User: What is this design meant to bind, and how does it sit?

Model: The target is a restriction endonuclease from Oxalobacteraceae, possibly just one domain of it, and the design is a 70-residue minibinder. Every structure and binding effect here is computed, not measured in a laboratory.

User: Here are the sequences.

Target: MSLKKLRQLRRQAFEKQNHLCYYCKLPMWEQDQQQFARGQGVPARLVKYGRCTAEHLVARKDGGRDLPENIVAACLWCNASRHRGRQHCAPDPTAYKTRVSQLVGQGIWHPVIASKLARALT

Starting binder: NEESEEAYRARVAKQAKKARKYLRKNRDSPDFKEVAYMLIAFLAALEGRDPDDAMKEAEKGLDPEAFINQ

Predicted starting complex, target first:
């Protein structure tokens, strides 16, 4: 499957989700990271963690296909975290979404959240 | 709503305590190390340090148990 089709699926999901991450519900960006940084008050070195990525609910290594029902938009932070490590399978997407929601609700998940809580990230 | 220095430090300490408590309760999670990296970056940002630098140092030699026991 081409990268072009995957980008189209990501964009469709991004629009359906009102530009919010499937897991953490924080705003994401696709192309204009400077506009995102200014609009969200995010330091430039943290802006990459809000980048919109194509997230496979069933990972490719587990037989997941590039279909609209399997592709959501997730920020780089959440996508990388879910697929990182030595596990053979990524965590169940529903369980992972619940855990991320708990961490976000406690205000401890994302460096972008931390940057908004601190006074002096200049 | 200006925040006093003492109130600010208390708020930061409260969030740091939450992050360490979460890691302690979840240390047997399959993705514990990855979550620990993220929370270390979070804590660095709260403490006015560079989260990218904190992640680089953590990737070199983070001991998650030492982090939990602070």
């Amino acid at each position: 499957m081409s990268l072009k089709k995957l980008r189209q699926l990501r964009r469709q999901a991004f629009e359906k989700q009102n530009h919010l991450c499937y897991y953490c519900k924080l705003p994401m960006w696709e192309q204009d990271q400077q506009q995102f940084a200014r609009g969200q008050g995010v330091p430039a070195r943290l802006v990459k963690y809000g980048r919109c990525t194509a997230e496979h609910l069933v990972a490719r290594k587990d037989g997941g296909r590039d279909l609209p029902e399997n592709i959501v938009a997730a920020c780089l932070w959440c996508n990388a975290s879910r697929h990182r490590g030595r596990q053979h399978c990524a965590p169940d997407p529903t369980a992972y979404k619940t855990r991320v929601s708990q961490l976000v609700g406690q205000g401890i998940w994302h460096p972008v959240i931390a940057s908004k809580l601190a006074r002096a990230l200049t | 709503n200006e925040e006093s220095e003492e109130a600010y430090r208390a708020r930061v300490a409260k969030q740091a305590k939450k992050a360490r408590k979460y890691l302690r309760k979840n240390r047997d999670s399959p993705d514990f190390k990855e979550v620990a990296y993220m929370l270390i970056a979070f804590l660095a940002a709260l403490e006015g340090r560079d989260p990218d630098d904190a992640m680089k140092e953590a990737e070199k030699g983070l001991d998650p148990e030492a982090f939990i026991n602070q």

Which parts meet?

Model: The binder's first helix runs along target L103, I108 and R119. Its second lies across target W77, S81, W109 and A114, and its third reaches target L46 and Y49. Binder D31 and D50 form salt bridges with target R99 and R45, respectively.

User: The first trial changes the binder by E34N/Y37A/M38F. What happens?

Model: E34 rests against target R84, which Y37 only grazes, while M38 lies on target W77, S81 and W109. The variant is predicted to bind better and becomes the running best. N34 hydrogen-bonds to the backbone of target S81 and R84, A37 has no steady contact, and F38 adds target A80 and R84 to methionine's partners. Backbone bonds and a broad ring plausibly help, though their effects aren't separated.

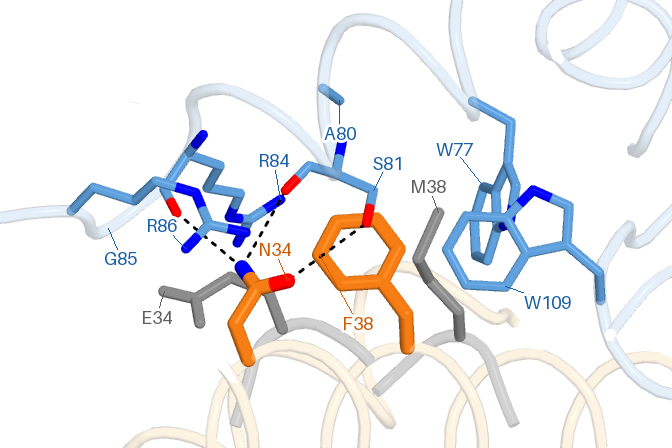
Binder M38F and E34N near target W77, S81, R84 and W109, with old side chains gray, new ones orange and target residues blue. The close-ups each come from a single predicted structure, whose polar contacts are dashed; a bond that most other predictions lack is treated as absent in the text.

User: What about Y22W/K33R/A45E on top of that?

Model: Y22 touches target L103, K33 has no steady partner, and A45 touches target P111. Predicted affinity rises, so these changes carry forward. The pose shifts: W22 spans target L103 and I108, R33 skims target G85, and binder E45 forms a salt bridge with target R45. Wider hydrophobic cover and charge pairing may both contribute.

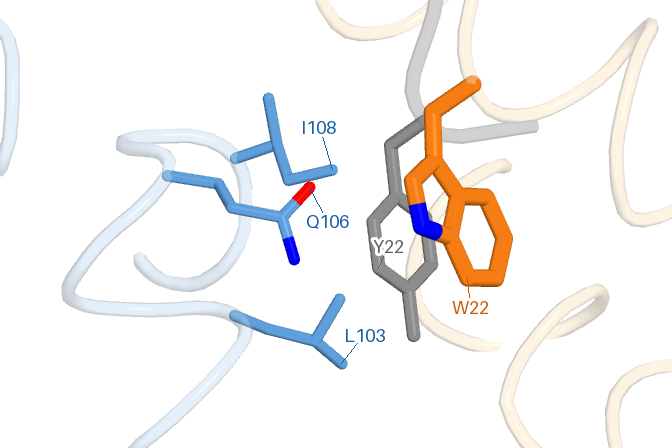
Binder Y22W beside target L103, Q106 and I108, with the old binder laid onto the new pose.

User: And E45S/D52G/M55L?

Model: E45 pairs with target R45, D52 bonds to target K48 and Y49, and M55 lies on target W77. This version is predicted to bind far worse, and the running best stands. No reliable pose emerges, but removing acids that face positive side chains is a plausible cause.

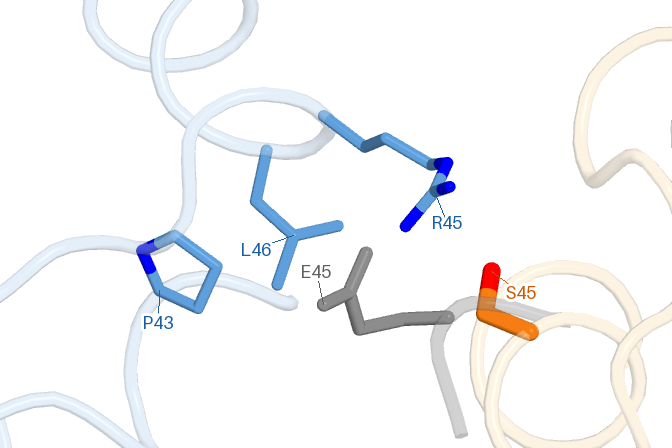
Binder E45S near target P43, R45 and L46, with the variant laid onto the earlier pose.

User: How does A41V/F42Y/M55L fare?

Model: A41 touches target P111, F42 target A114, and M55 target W77. Predicted affinity rises, making this the running best. V41 reaches both target W77 and P111, Y42 packs against P111 and hydrogen-bonds to its backbone, and L55 just brushes target Y49. A snugger fit around the proline may explain it. M55L is tolerated here, which points the previous loss toward E45S or D52G.

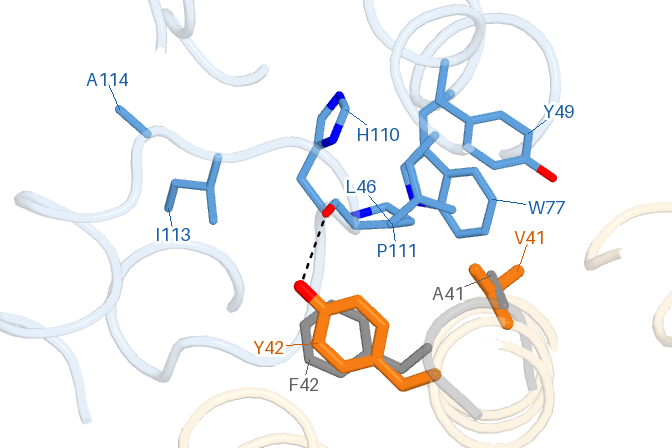
Binder F42Y and A41V among target W77, H110, P111 and A114.

User: Next is Q15L/F38I/V41A.

Model: Q15 hydrogen-bonds to the backbone of target G107, F38 now covers target I108 through P111, and V41 touches target W77 and P111. The variant is predicted to bind worse and is set aside. I38 keeps the ring's partners and adds W77, but L15 loses the hydrogen bond and A41 loses steady contact. Those losses may outweigh the new packing.

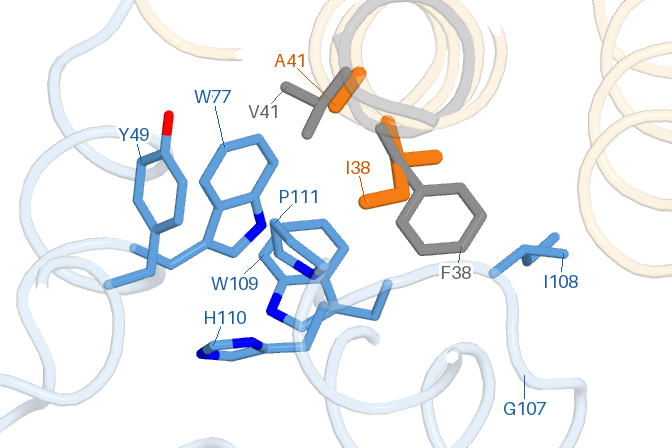
Binder F38I and V41A near target W77, I108, W109 and P111.

User: What does E3K/K18Y/D31E do?

Model: E3 touches target S115, K18 bonds to the backbone of target L121, and D31 pairs with target R99 while touching L103. Predicted affinity falls sharply. In a shifted pose, K3 and Y18 have no steady partners, and E31 touches R99 without the salt bridge. Keeping a charge evidently need not preserve its pairing.

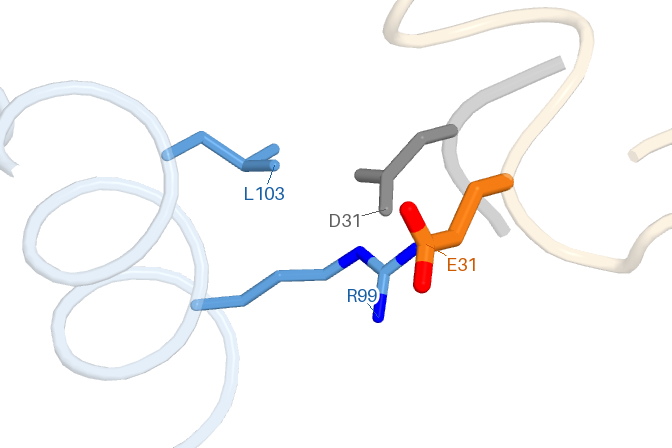
Binder D31E beside target R99 and L103, with the old binder laid onto the new pose.

User: And K18R/W22Y/E45V?

Model: K18 bonds to target L121, W22 covers target L103 and I108, and E45 pairs with target R45. The result is predicted to bind much worse, with no dependable pose. The smaller ring and missing acid are reasonable suspects.

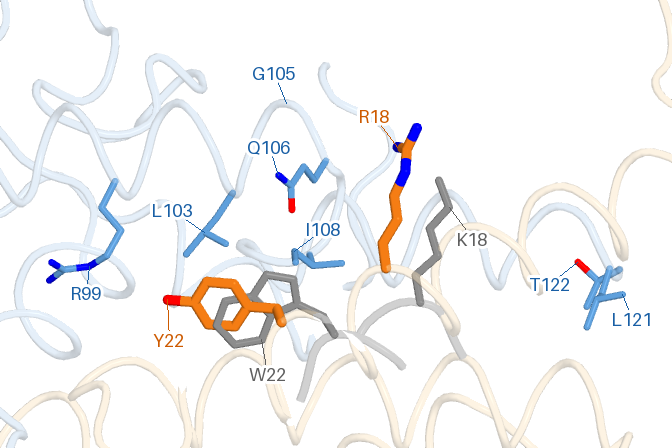
Binder W22Y and K18R near target L103, I108 and L121.

User: How about K18H/P30K/A37E?

Model: K18 holds the backbone of target L121, P30 rests on target R99, and A37 now touches target W77. Predicted affinity falls steeply. H18 switches to target Q106 and I108. E37 gains a salt bridge with target R84, but binder N34 loses its bonds to target S81 and R84, and K30 puts positive charge beside R99. The new bridge apparently cannot offset the disruption.

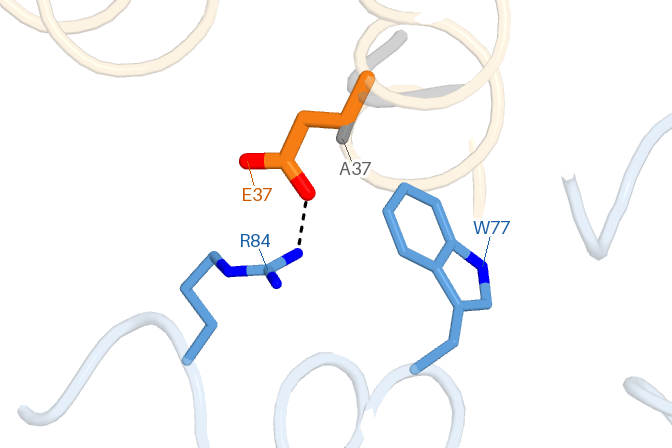
Binder A37E beside target W77 and R84.

User: What comes of K14R/N34F/F38Y?

Model: K14 touches target T122, N34 bonds to target S81 and R84, and F38 covers target I108 through P111. This is predicted to bind far worse, and its placement is uncertain. Phenylalanine cannot supply asparagine's side-chain hydrogen bonds, which may matter.

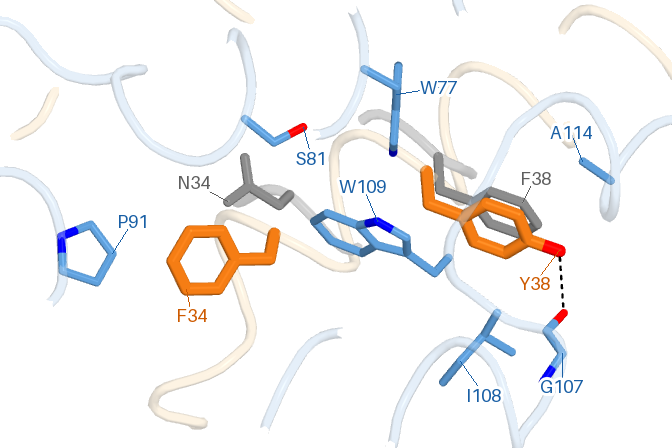
Binder F38Y and N34F near target W77, S81, I108 and W109.

User: And P30E/F38S/E45D?

Model: P30 meets target R99, F38 packs around target W109, and E45 pairs with target R45. Predicted affinity falls, so the running best stays. E30 gains a salt bridge with R99, D45 keeps the one with R45, and S38 hydrogen-bonds to the backbone of target I108 and W109. These polar contacts probably don't replace the ring's packing.

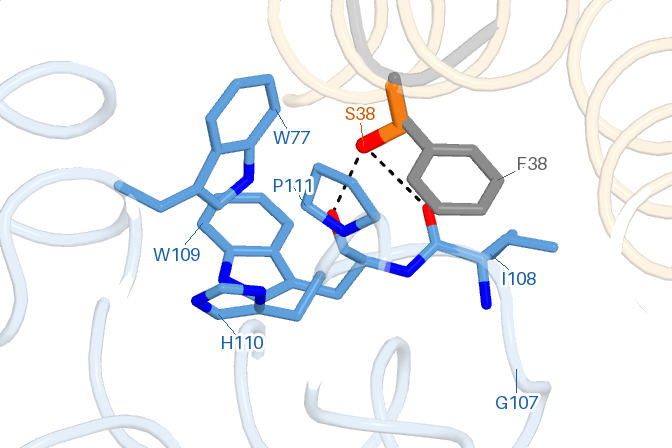
Binder F38S near target I108, W109, H110 and P111.

User: What happens with R11K/A19K/Y42H?

Model: R11 touches target A118, A19 touches target I108, and Y42 bonds to the backbone of target P111. The variant is predicted to bind much worse. K19 finds the backbone of target H110, but K11 sits near positive target R119, and H42 touches target P111 and V112 without tyrosine's hydrogen bond. Repulsion and the missing bond could both cost.

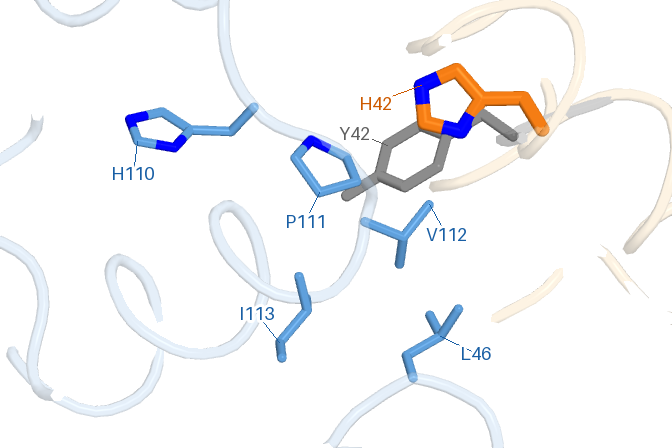
Binder Y42H near target H110, P111 and V112.

User: Consider A19L/F38Y/E45I.

Model: A19 and F38 both meet target I108, F38 continuing to P111, and E45 pairs with target R45. There is a large fall in predicted affinity. L19 stays on I108, and Y38 keeps the packing while bonding to the backbone of target H110. I45 touches target L46 but forfeits the salt bridge, the clearest visible loss.

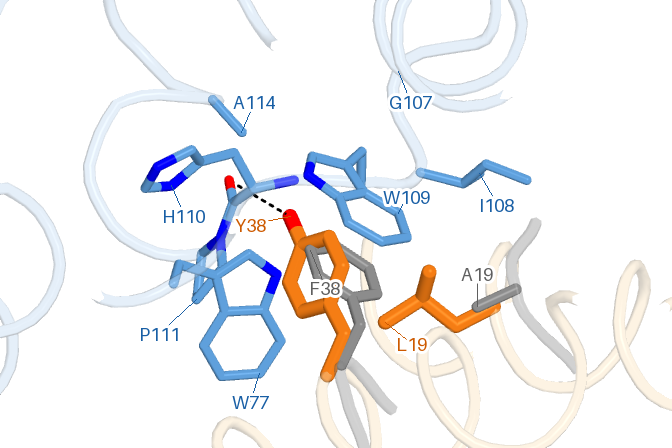
Binder F38Y and A19L near target W77, I108, H110 and P111.

User: And K18E/F38Y/D52Q?

Model: K18 bonds to target L121, F38 covers target I108 through P111, and D52 bonds to target K48 and Y49. This combination is predicted to bind far worse. Y38 keeps the packing and bonds to the backbone of target G107, E18 hardly reaches I108, and Q52 retains only a hydrogen bond to K48. The lost bonds may be responsible, though tyrosine at 38 has now appeared in several losses without being isolated.

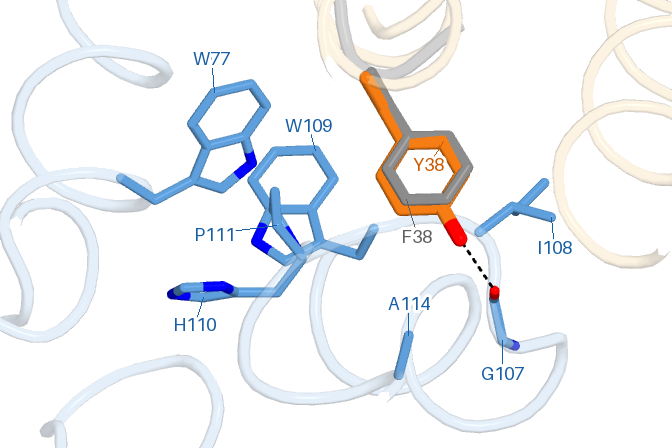
Binder F38Y near target G107, I108, W109 and P111.

User: What about W22Y/N34D/F38D?

Model: W22 lies on target L103 and I108, N34 bonds to target S81 and R84, and F38 packs around target W109. Predicted affinity falls heavily, and no trustworthy pose remains. Burying aspartate where a nonpolar ring sat is probably costly.

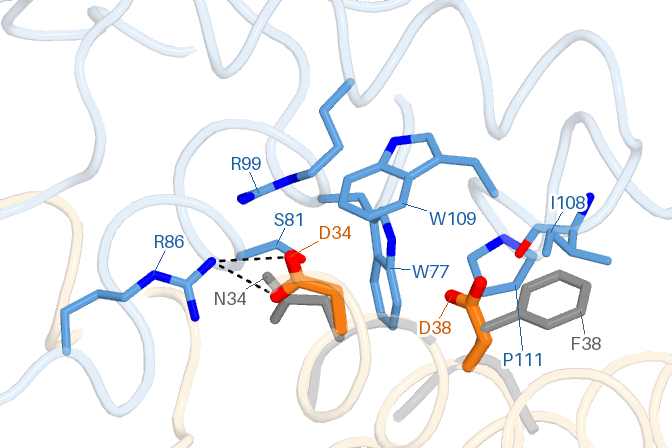
Binder F38D and N34D near target W77, S81, I108 and W109.

User: How does E3S/P30V/N34K do?

Model: E3 touches target S115, P30 touches target R99, and N34 bonds to target S81 and R84. It is predicted to bind far worse, with no clear placement. Lysine may suit these arginine-rich surroundings poorly.

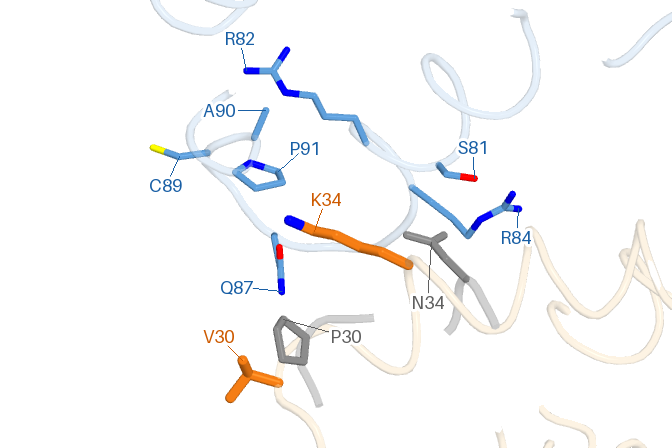
Binder N34K and P30V near target S81, R82, R84 and P91, with the variant laid onto the earlier pose.

User: And E5R/N34R/E45D?

Model: E5 grazes target R45, E45 pairs with it, and N34 bonds to target S81 and R84. Predicted affinity falls a long way. D45 keeps the bridge, and R34 bonds to the backbone of target S81 and R82. However, R34 approaches target R99 and R5 approaches target R45, so repulsion is a likely factor.

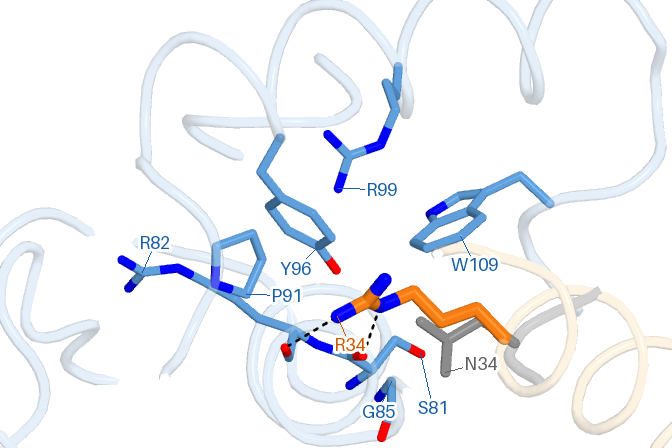
Binder N34R among target S81, R82, Y96, R99 and W109.

User: What does R11L/K14Q/Q15L give?

Model: R11 touches target A118, K14 and Q15 touch target T122, and Q15 bonds to the backbone of target G107. The variant is predicted to bind much worse. The pose shifts and none of the new residues holds a steady contact, suggesting that the original polar side chains help seat the first helix.

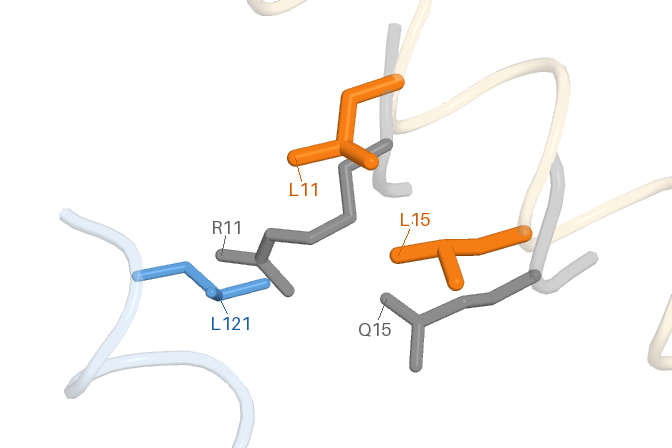
Binder Q15L and R11L with target L121, the old binder laid onto the new pose.

User: And R33K/E45A/L55V?

Model: R33 skims target R84 through R86, E45 pairs with target R45, and L55 brushes target Y49. Predicted affinity falls markedly. K33 remains peripheral, V55 has no steady contact, and A45 touches target L46 without a salt bridge. Binder Q15 and Y42 also lose their bonds to the target backbone. The other changed positions contributed little contact, so the missing acid is the likeliest cause.

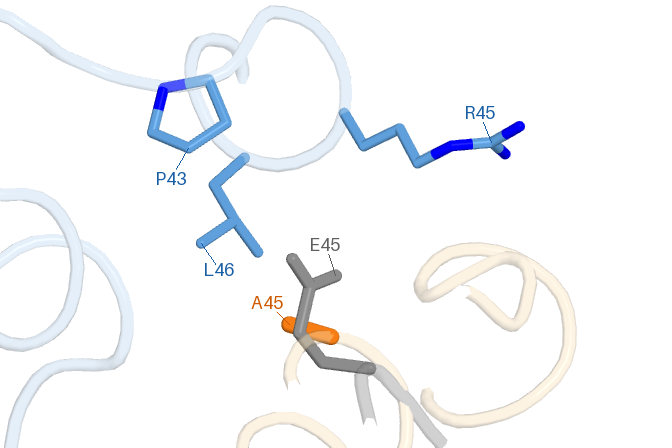
Binder E45A near target P43, R45 and L46.

User: Which design is best overall?

Model: The one from the fourth trial, carrying Y22W/K33R/E34N/Y37A/M38F/A41V/F42Y/A45E/M55L. It is predicted to bind far better than the start, and its modelled interface is confident.

Final binder: NEESEEAYRARVAKQAKKARKWLRKNRDSPDFRNVAAFLIVYLAELEGRDPDDALKEAEKGLDPEAFINQ

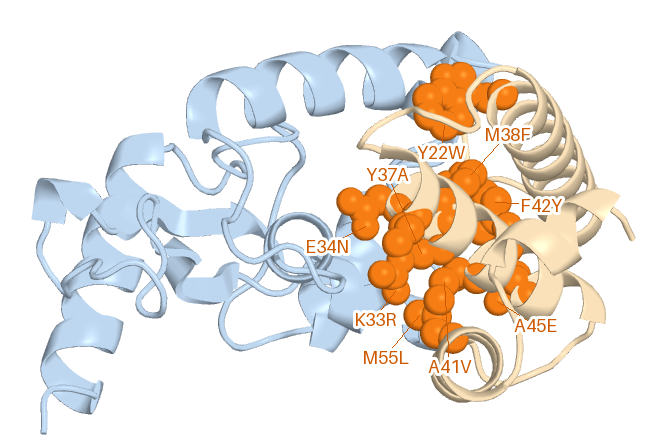
The final complex, with the target pale blue, the binder pale orange and side chains that differ from the start as orange spheres.

User: So what does this target want from a binder?

Model: Changes always came in groups, so individual roles are inferred. The predictions favor a hydrophobic center: binder F38 over target I108 through P111, W22 on target L103 and I108, and V41 between target W77 and P111. Around it they favor hydrogen bonds to the target backbone, from binder Q15 to G107, K18 to L121, N34 to S81 and Y42 to P111. At the edges they favor acids, with binder D31, E45 and D52 facing target R99, R45 and K48, respectively.

They disfavor new positive charges near the target's arginines, removing those acids, and replacing N34 or F38 with any of the residues tried. An extra salt bridge or hydrogen bond did not raise predicted affinity when the same trial gave up these central contacts.